Researcher: What surface of the target does this minibinder cover?

Modeller: It lies across several strands and neighbouring loops of a DUF695 domain-containing protein from Pseudomonas, where a hydrophobic patch sits beside a group of acidic side chains. All the structures and outcomes we discuss are computed, and none is measured.

Researcher: The target sequence is: MSLELHLEADKRLTTALLGRLLEGLAGAEMAPASGGLQATFPSGLSLDNEDSNLEPEIRAEDRKGCDFAVGLRCYLRIKGPEPEGHSALDDLRRLLDSIAQNSEALFILSFQYESTLYWRDADGLHEA

The starting binder, 63 residues long, is: MSRRRLSKAEREEKLKRIEAKMAQLEREIEEKEKATGDKRQSAFLKLELKLYKKPYEFYKEAQ

Folding the sequences together gives this model.
């Protein structure tokens, strides 16, 4: 069983920057992936990104007032069970903090494109 | 404008699906904890339930 999350960010978050930030996170492991970026965390959180046919309109229904043009989408999964001592939501938060600390990117992180868990606007990173 | 991406009927259908999923998860949590006596065995189900509460609240308020 896996839980599906979606990161939608503007063009300030590039695949190259995201890859560098992932390499800097403890426990994150990069994997070879044709056409995109792939990473896994010890918690069972995984991230995939594909650089193709990107539609700029935010797909999340609970937009929290965000209206930026999407320049990057990532598909994230949380696969259970979580190993003892690890939390996928903690790994996710560390990733989002790193993005917010190392870029001006605007983004929204949603569950199944329906409800928003985190978003970053001009005022900073917010948790729903 | 963006607030009208789904019809009222589509939102009601999503809400029914979410309510059914949450009820299913609550039953699975109870059954697993009762069968095993170990609350760690239901940890992932509890995470799943926690995540489904967000769209439940979102769509319920939209109605």
């Amino acid at each position: 069983m896996s839980l599906e999350l979606h990161l939608e960010a503007d063009k300030r978050l590039t695949t190259a920057l995201l890859g560098r930030l992932l390499e800097g996170l403890a426990g994150a492991e990069m994997a070879p992936a044709s056409g995109g970026l792939q990473a896994t965390f010890p918690s069972g959180l995984s991230l995939d990104n594909e650089d193709s046919n990107l539609e700029p309109e935010i797909r999340a229904e609970d937009r929290k007032g965000c209206d930026f043009a999407v320049g990057l989408r990532c598909y994230l999964r949380i696969k259970g069970p979580e190993p003892e001592g690890h939390s996928a939501l903690d790994d996710l938060r560390r990733l989002l903090d790193s993005i917010a600390q190392n870029s001006e990117a605007l983004f929204i992180l949603s569950f199944q494109y329906e409800s928003t868990l985190y978003w970053r606007d001009a005022d900073g990173l917010h948790e729903a | 404008m963006s607030r009208r991406r789904l019809s009222k009927a589509e939102r009601e259908e999503k809400l029914k699906r979410i309510e059914a999923k949450m009820a299913q998860l609550e039953r699975e949590i109870e059954e697993k904890e009762k069968a095993t006596g170990d609350k760690r065995q239901s940890a992932f189900l509890k995470l799943e339930l926690k995540l489904y509460k967000k769209p439940y609240e979102f769509y319920k308020e939209a109605q």

The first trial changes binder Tyr52 to Phe. What happens?

Modeller: Tyr52, in helix 2, rests against target Phe111 and hydrogen bonds to Gln112. The calculation rates the variant level with the parent, meaning the best design so far, so Tyr stays. Phe keeps the Phe111 contact without the hydrogen bond, suggesting that the hydroxyl adds little.

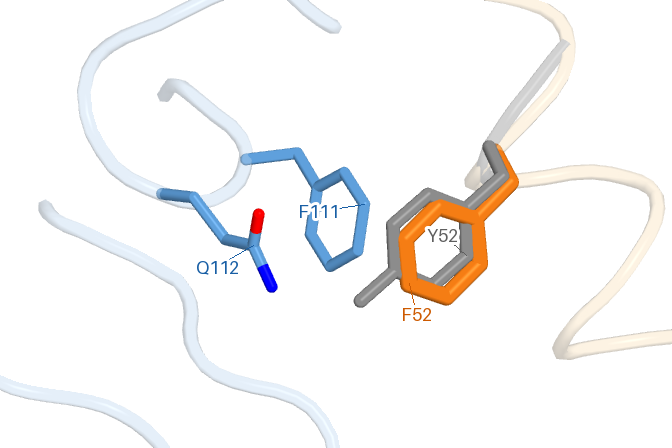
Binder Tyr52 to Phe beside target Phe111 and Gln112, with the old side chain gray, the new one orange and target residues blue. In every panel, a dashed line is a polar contact in that particular model; the text follows the consensus of the predictions, so the two can differ.

Researcher: What about binder Met1 to Asn together with Glu30 to Tyr?

Modeller: Neither the binder's terminal Met1 nor Glu30 in helix 1 has a steady target contact. The pair is favored by the calculation and becomes the parent. The new residues make no steady contact either, so the interface doesn't explain the gain, and neither replacement can take the credit alone.

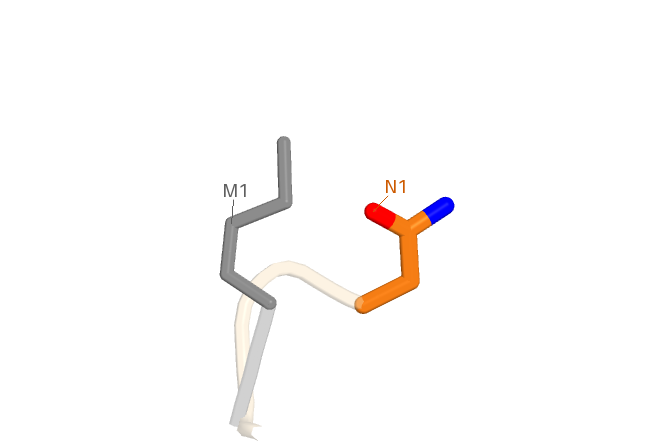
Binder Met1 to Asn, with the old binder laid onto the new pose and no target residue close enough to draw.

Researcher: And binder Lys14 to Gln with Phe44 to Val?

Modeller: Lys14, in helix 1, forms salt bridges with target Glu61 and Glu114. Phe44, in helix 2, nestles against target Leu3, Ile78, Lys79 and Gly80. The calculation strongly disfavors this pair, and it is dropped. No reliable placement of the binder emerges, so new contacts can't be described. Losing the charge pairing, the large hydrophobic ring or both could be responsible.

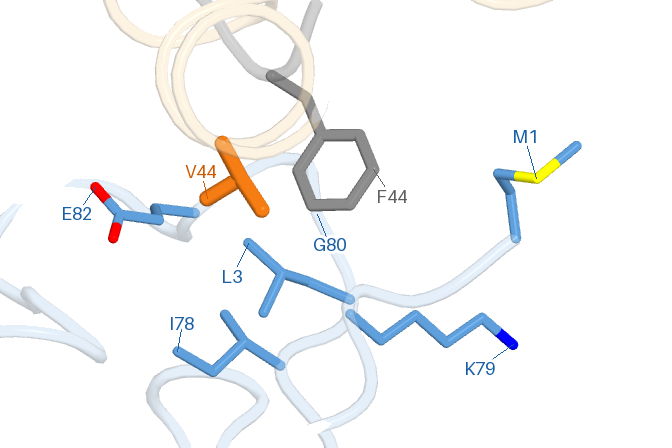
Binder Phe44 to Val, with target residues including Leu3, Ile78, Lys79 and Gly80.

Researcher: How does binder Pro55 to Tyr fare?

Modeller: Pro55, in helix 2, sits against target Phe111 and Ser115. Tyr is strongly disfavored, and the parent stands. It hydrogen bonds to target Glu61 and Glu114 and touches Glu114 and Ser115, but no longer meets Phe111. Binder Leu6 and Tyr59 also lose their packing against target Glu61 and Glu114, respectively. The bulky ring probably disturbs the surrounding fit more than its hydrogen bonds can repay.

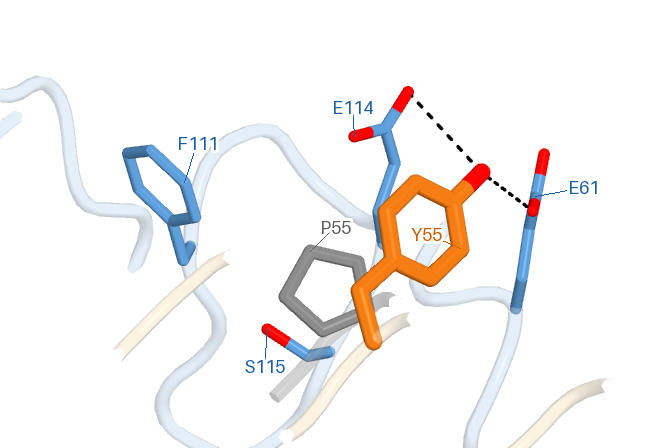
Binder Pro55 to Tyr among target Glu61, Phe111, Glu114 and Ser115.

Researcher: What does binder Glu48 to Ala do?

Modeller: Glu48, in helix 2, lies against target Leu3. This replacement is strongly favored by the calculation and is carried forward. Ala touches both Met1 and Leu3 of the target, and binder Leu25 gains a contact with that methionine. Burying a carboxylate against nonpolar groups costs it hydration, so a small, uncharged side chain likely suits this patch better.

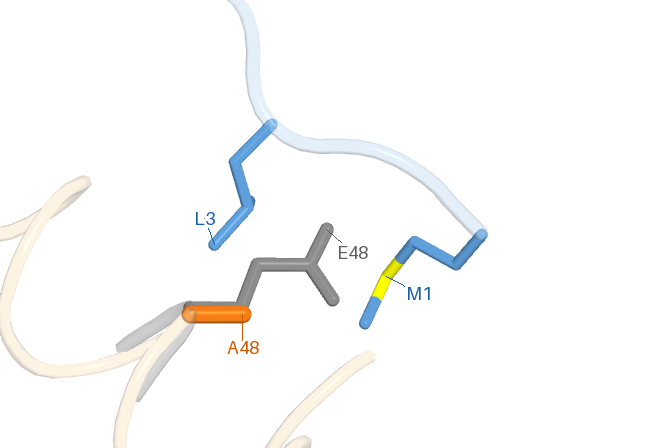
Binder Glu48 to Ala beside target Met1 and Leu3.

Researcher: Suppose the binder takes Asn1 to Met and Ala48 to Glu.

Modeller: Asn1 has no steady partner, while Ala48 touches target Met1 and Leu3. The calculation strongly disfavors the combination, so Asn and Ala remain. Met at binder position 1 finds no partner, and Glu48 touches only Leu3. Binder Leu25 loses target Met1 and binder Phe44 loses target Pro81, although binder Lys54 gains a hydrogen bond to the backbone of target Ala128. Glu48 is the likelier cause, since the previous trial isolates that position.

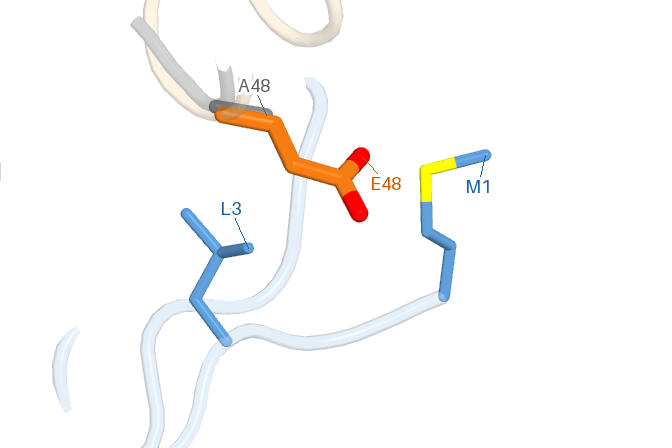
Binder Ala48 to Glu beside target Met1 and Leu3.

Researcher: What comes of binder Lys54 to Val?

Modeller: In the parent, this helix 2 lysine leans on target Leu117. Val is strongly disfavored and is not kept. It retains Leu117 and adds target Ser115, so those contacts don't explain the loss. Possibly the branched side chain suits the helix poorly. It also cannot offer the hydrogen bond to the target's Ala128 backbone that Lys makes in some models.

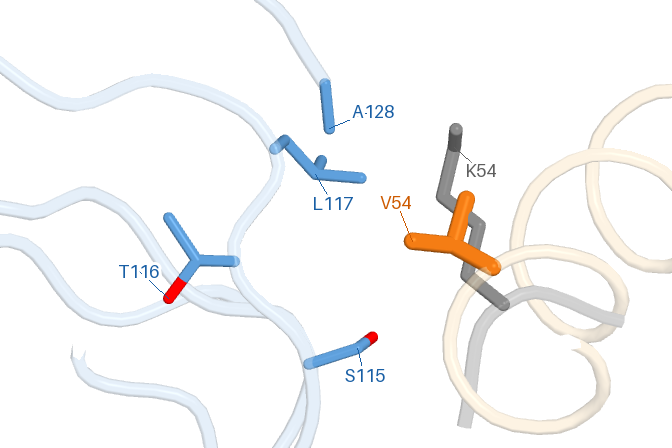
Binder Lys54 to Val near target Ser115, Thr116, Leu117 and Ala128.

Researcher: And binder Pro55 to Thr?

Modeller: Pro55 still rests on target Phe111 and Ser115. The calculation favors Thr, which joins the parent. It packs against target Glu114 and hydrogen bonds to Ser115. Binder Tyr59 gains a hydrogen bond to target Glu114, while binder Ala48 loses touch with target Met1. Thr plausibly supplies a polar group in a space too tight for Tyr. Removing proline may also help the helix, but the Tyr result suggests that this alone is not enough.

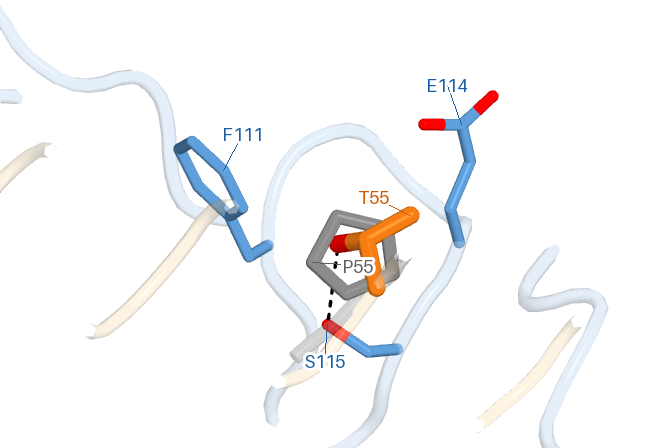
Binder Pro55 to Thr with target Phe111, Glu114 and Ser115.

Researcher: What happens with binder Arg5 to Asn?

Modeller: Arg5, in the opening loop, pairs with target Glu57 in the starting model but has no steady contact in the current parent. The calculation is indifferent, so Arg stays. Asn finds no lasting partner either, which suggests the early salt bridge is dispensable.

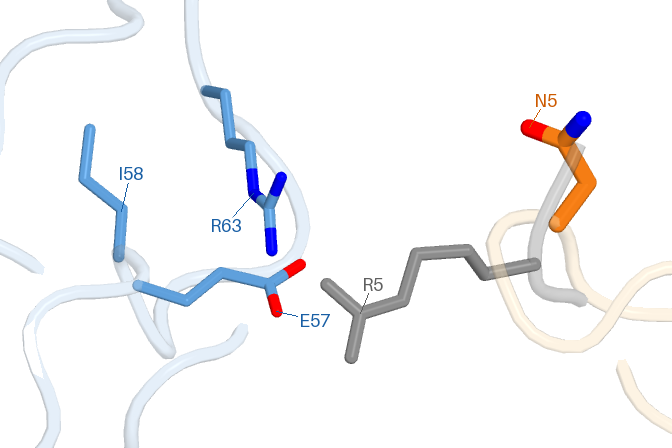
Binder Arg5 to Asn near target Glu57, Ile58 and Arg63.

Researcher: And its neighbour, binder Arg4 to Leu?

Modeller: Arg4 has no consistent hold on the target. The outcome is essentially unchanged, as is the parent. Leu also stays unengaged, presumably because no hydrophobic surface lies within easy reach.

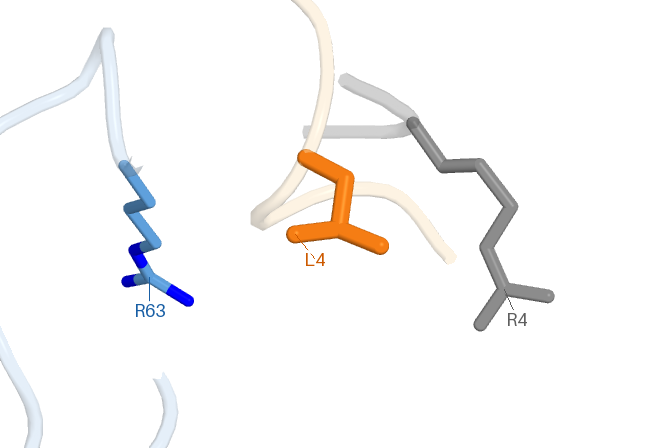
Binder Arg4 to Leu near target Arg63.

Researcher: How about binder Arg3 to His?

Modeller: Arg3, in the same loop, only grazes target Glu61. His is neither favored nor disfavored and is not adopted. It makes no steady contact. Elsewhere, binder Arg40 gains a salt bridge to target Glu84 and binder Leu25 loses target Met1, shifts that may be minor or may cancel.

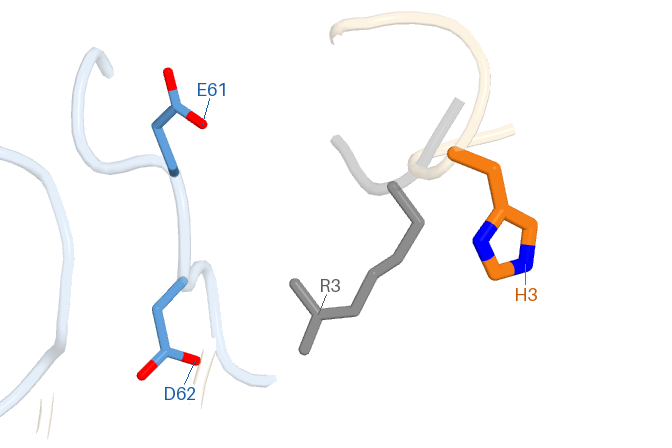
Binder Arg3 to His near target Glu61 and Asp62.

Researcher: What follows from binder Arg17 to Ile?

Modeller: Arg17, in helix 1, forms a salt bridge with target Glu114. The calculation has no preference, so the parent stands. Ile makes no steady target contact, and the same shifts at binder Arg40 and Leu25 appear. The lost bridge may be redundant, since binder Lys14 also pairs with Glu114.

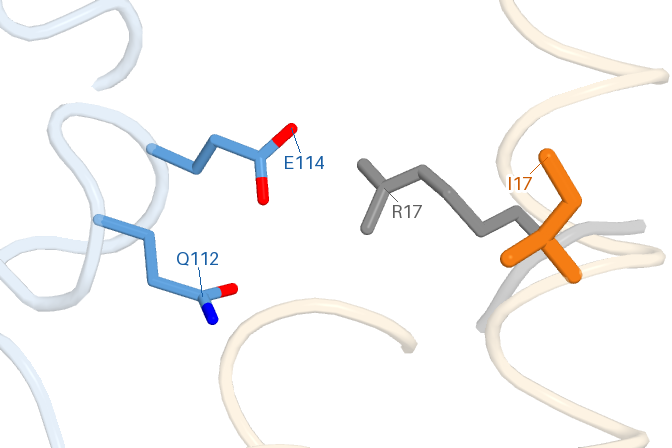
Binder Arg17 to Ile near target Gln112 and Glu114.

Researcher: What about binder Ala23 to Glu?

Modeller: Ala23, in helix 1, sits clear of the target. This trial comes out even, and Ala is retained. Glu is likewise out of contact. Binder Arg3 moves near the like-charged target Arg63, apparently at little cost.

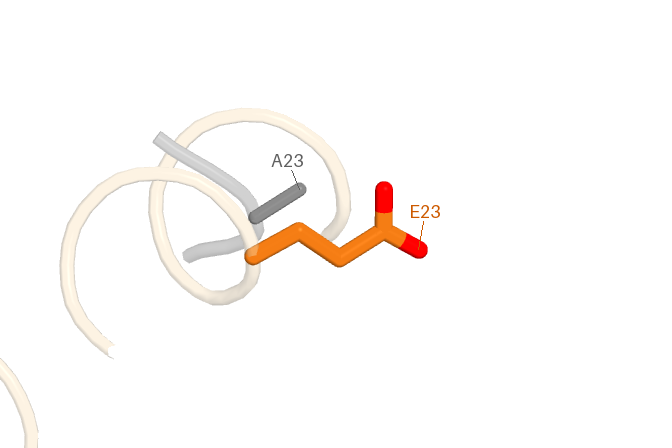
Binder Ala23 to Glu, with no target residue close enough to draw.

Researcher: And binder Gln41 to Met?

Modeller: Gln41 belongs to helix 2 but has no stable target partner. The replacement is neutral in the calculation and is left behind. Met has no partner either, so its hydrophobic side chain probably has nothing to cover. Binder Arg3 gains packing and a salt bridge with target Glu57, without evident benefit.

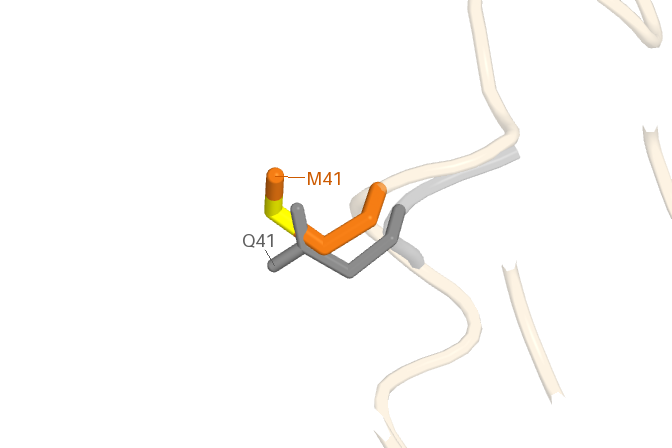
Binder Gln41 to Met, with no target residue near enough to show.

Researcher: How does binder Ala48 to Ser compare?

Modeller: Ala48 touches target Leu3 in this parent. The two rate about equally, so Ala stays. Ser keeps the Leu3 contact. Binder Phe44 gains target Ser2 but loses Lys79 and Pro81, and binder Leu25 loses target Met1. Taken with the Glu results, this suggests that position 48 needs to be small or uncharged, and can accept a hydroxyl.

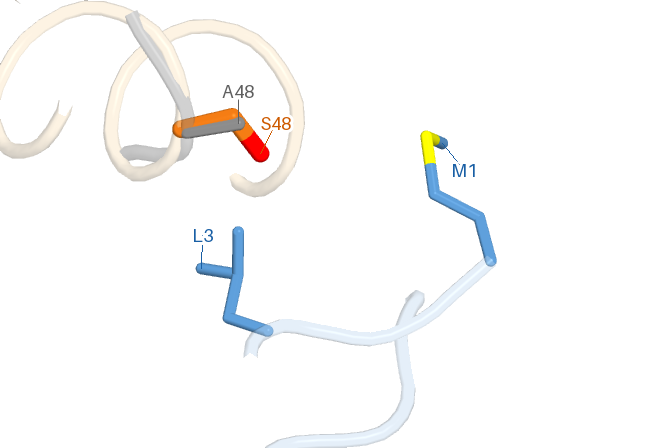
Binder Ala48 to Ser beside target Met1 and Leu3.

Researcher: What does binder Phe58 to Tyr bring?

Modeller: Phe58, in helix 2, lies over the target loop at Glu61 and Asp62. The calculation favors neither ring, and Phe remains. Tyr preserves both contacts and adds a hydrogen bond to the Glu61 backbone, while binder Leu25 loses target Met1. The new bond may merely replace one with water.

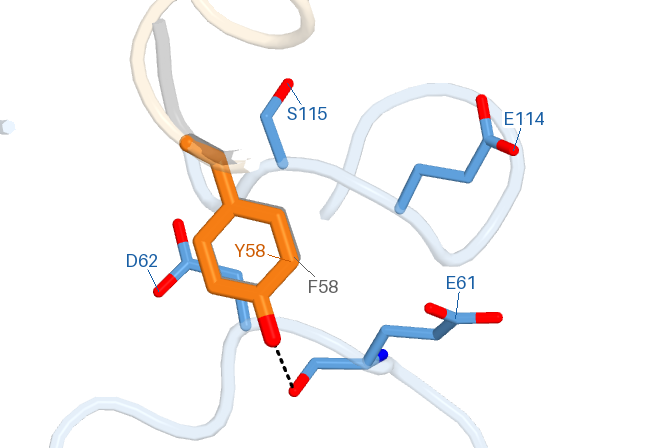
Binder Phe58 to Tyr with target Glu61, Asp62, Glu114 and Ser115.

Researcher: What if binder Arg5 to Asn comes with Lys50 to Met?

Modeller: Neither Arg5 in the loop nor Lys50 in helix 2 steadily engages the target. The pair makes no appreciable difference and is not kept. Asn5 remains free, and Met50 just brushes target Leu89, probably too lightly to matter.

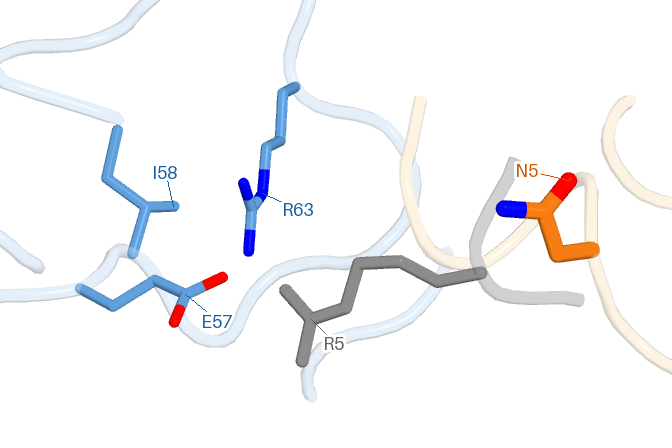
Binder Arg5 to Asn with target Glu57, Ile58 and Arg63.

Researcher: And binder Arg3 to His with Glu19 to Ser?

Modeller: Arg3 skims target Glu61, and Glu19 in helix 1 has no steady contact. The calculation puts this variant on a par with the parent, which stays. His3 now makes a backbone hydrogen bond with target Glu57 and both touches and hydrogen bonds to Arg63, while Ser19 is unengaged. Those contacts are absent with His3 alone, so they may reflect a mobile loop.

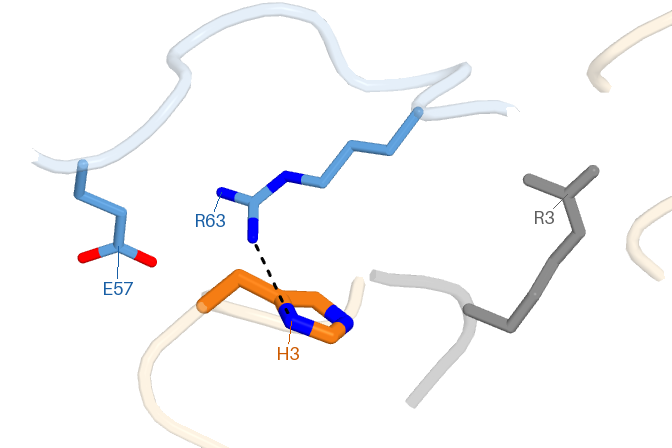
Binder Arg3 to His near target Glu57 and Arg63, with the old binder laid onto the new pose.

Researcher: How does binder Phe58 to Lys fare?

Modeller: The Phe58 ring covers target Glu61 and Asp62. Lys is disfavored by the calculation, so Phe is kept. Lys touches both residues and target Glu114, and forms a salt bridge with Glu61. Since Tyr is tolerated, a broad aromatic face seems to serve this loop better than a flexible chain, even one with a complementary charge.

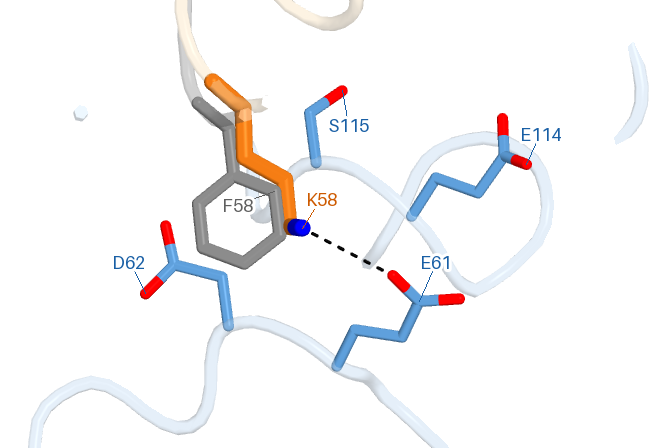
Binder Phe58 to Lys with target Glu61, Asp62, Glu114 and Ser115.

Researcher: Which design is best overall?

Modeller: The binder carrying Met1 to Asn, Glu30 to Tyr, Glu48 to Ala and Pro55 to Thr. The calculation strongly favors it over the start, and its interface is predicted with confidence. Its sequence is: NSRRRLSKAEREEKLKRIEAKMAQLEREIYEKEKATGDKRQSAFLKLALKLYKKTYEFYKEAQ

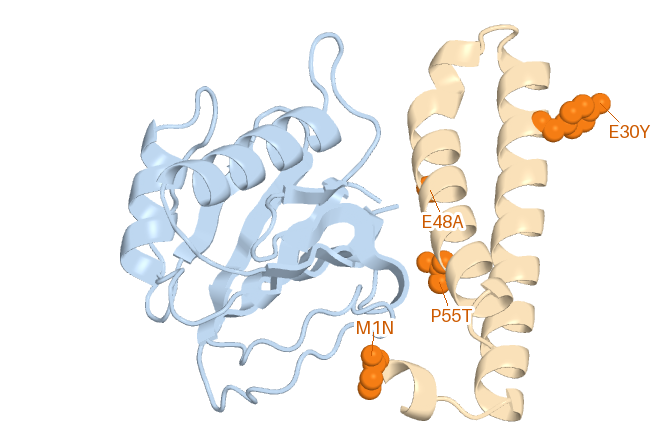
The whole final complex, with the target pale blue, the binder pale orange and side chains that differ from the start as orange spheres.

Researcher: So what does this target want from a binder?

Modeller: The predictions favor an interface carried by helix 2, with a hydrophobic face over the target's strands. Binder Phe44, Leu47 and Leu51 surround target Leu3 and between them reach Ile78, Leu89, Phe111 and Leu117, though no trial isolates their contributions. Among them, position 48 does best with a small, uncharged residue, Ala or Ser. At position 52, either Tyr or Phe can cover target Phe111.

Toward the acidic side, the predictions favor compact Thr at binder position 55, hydrogen bonded to target Ser115, with Lys at 54 and an aromatic ring at 58. Binder Tyr59, Lys14 and Arg17 all meet target Glu114, although Arg17 appears replaceable.

They argue against Glu at binder position 48, Val at 54, Tyr at 55, Lys at 58, and Gln14 combined with Val44. Replacements at loop positions 3 to 5 make little difference. An extra hydrogen bond or salt bridge does not by itself improve predicted binding here, and the size and shape of the side chain seem to count for more.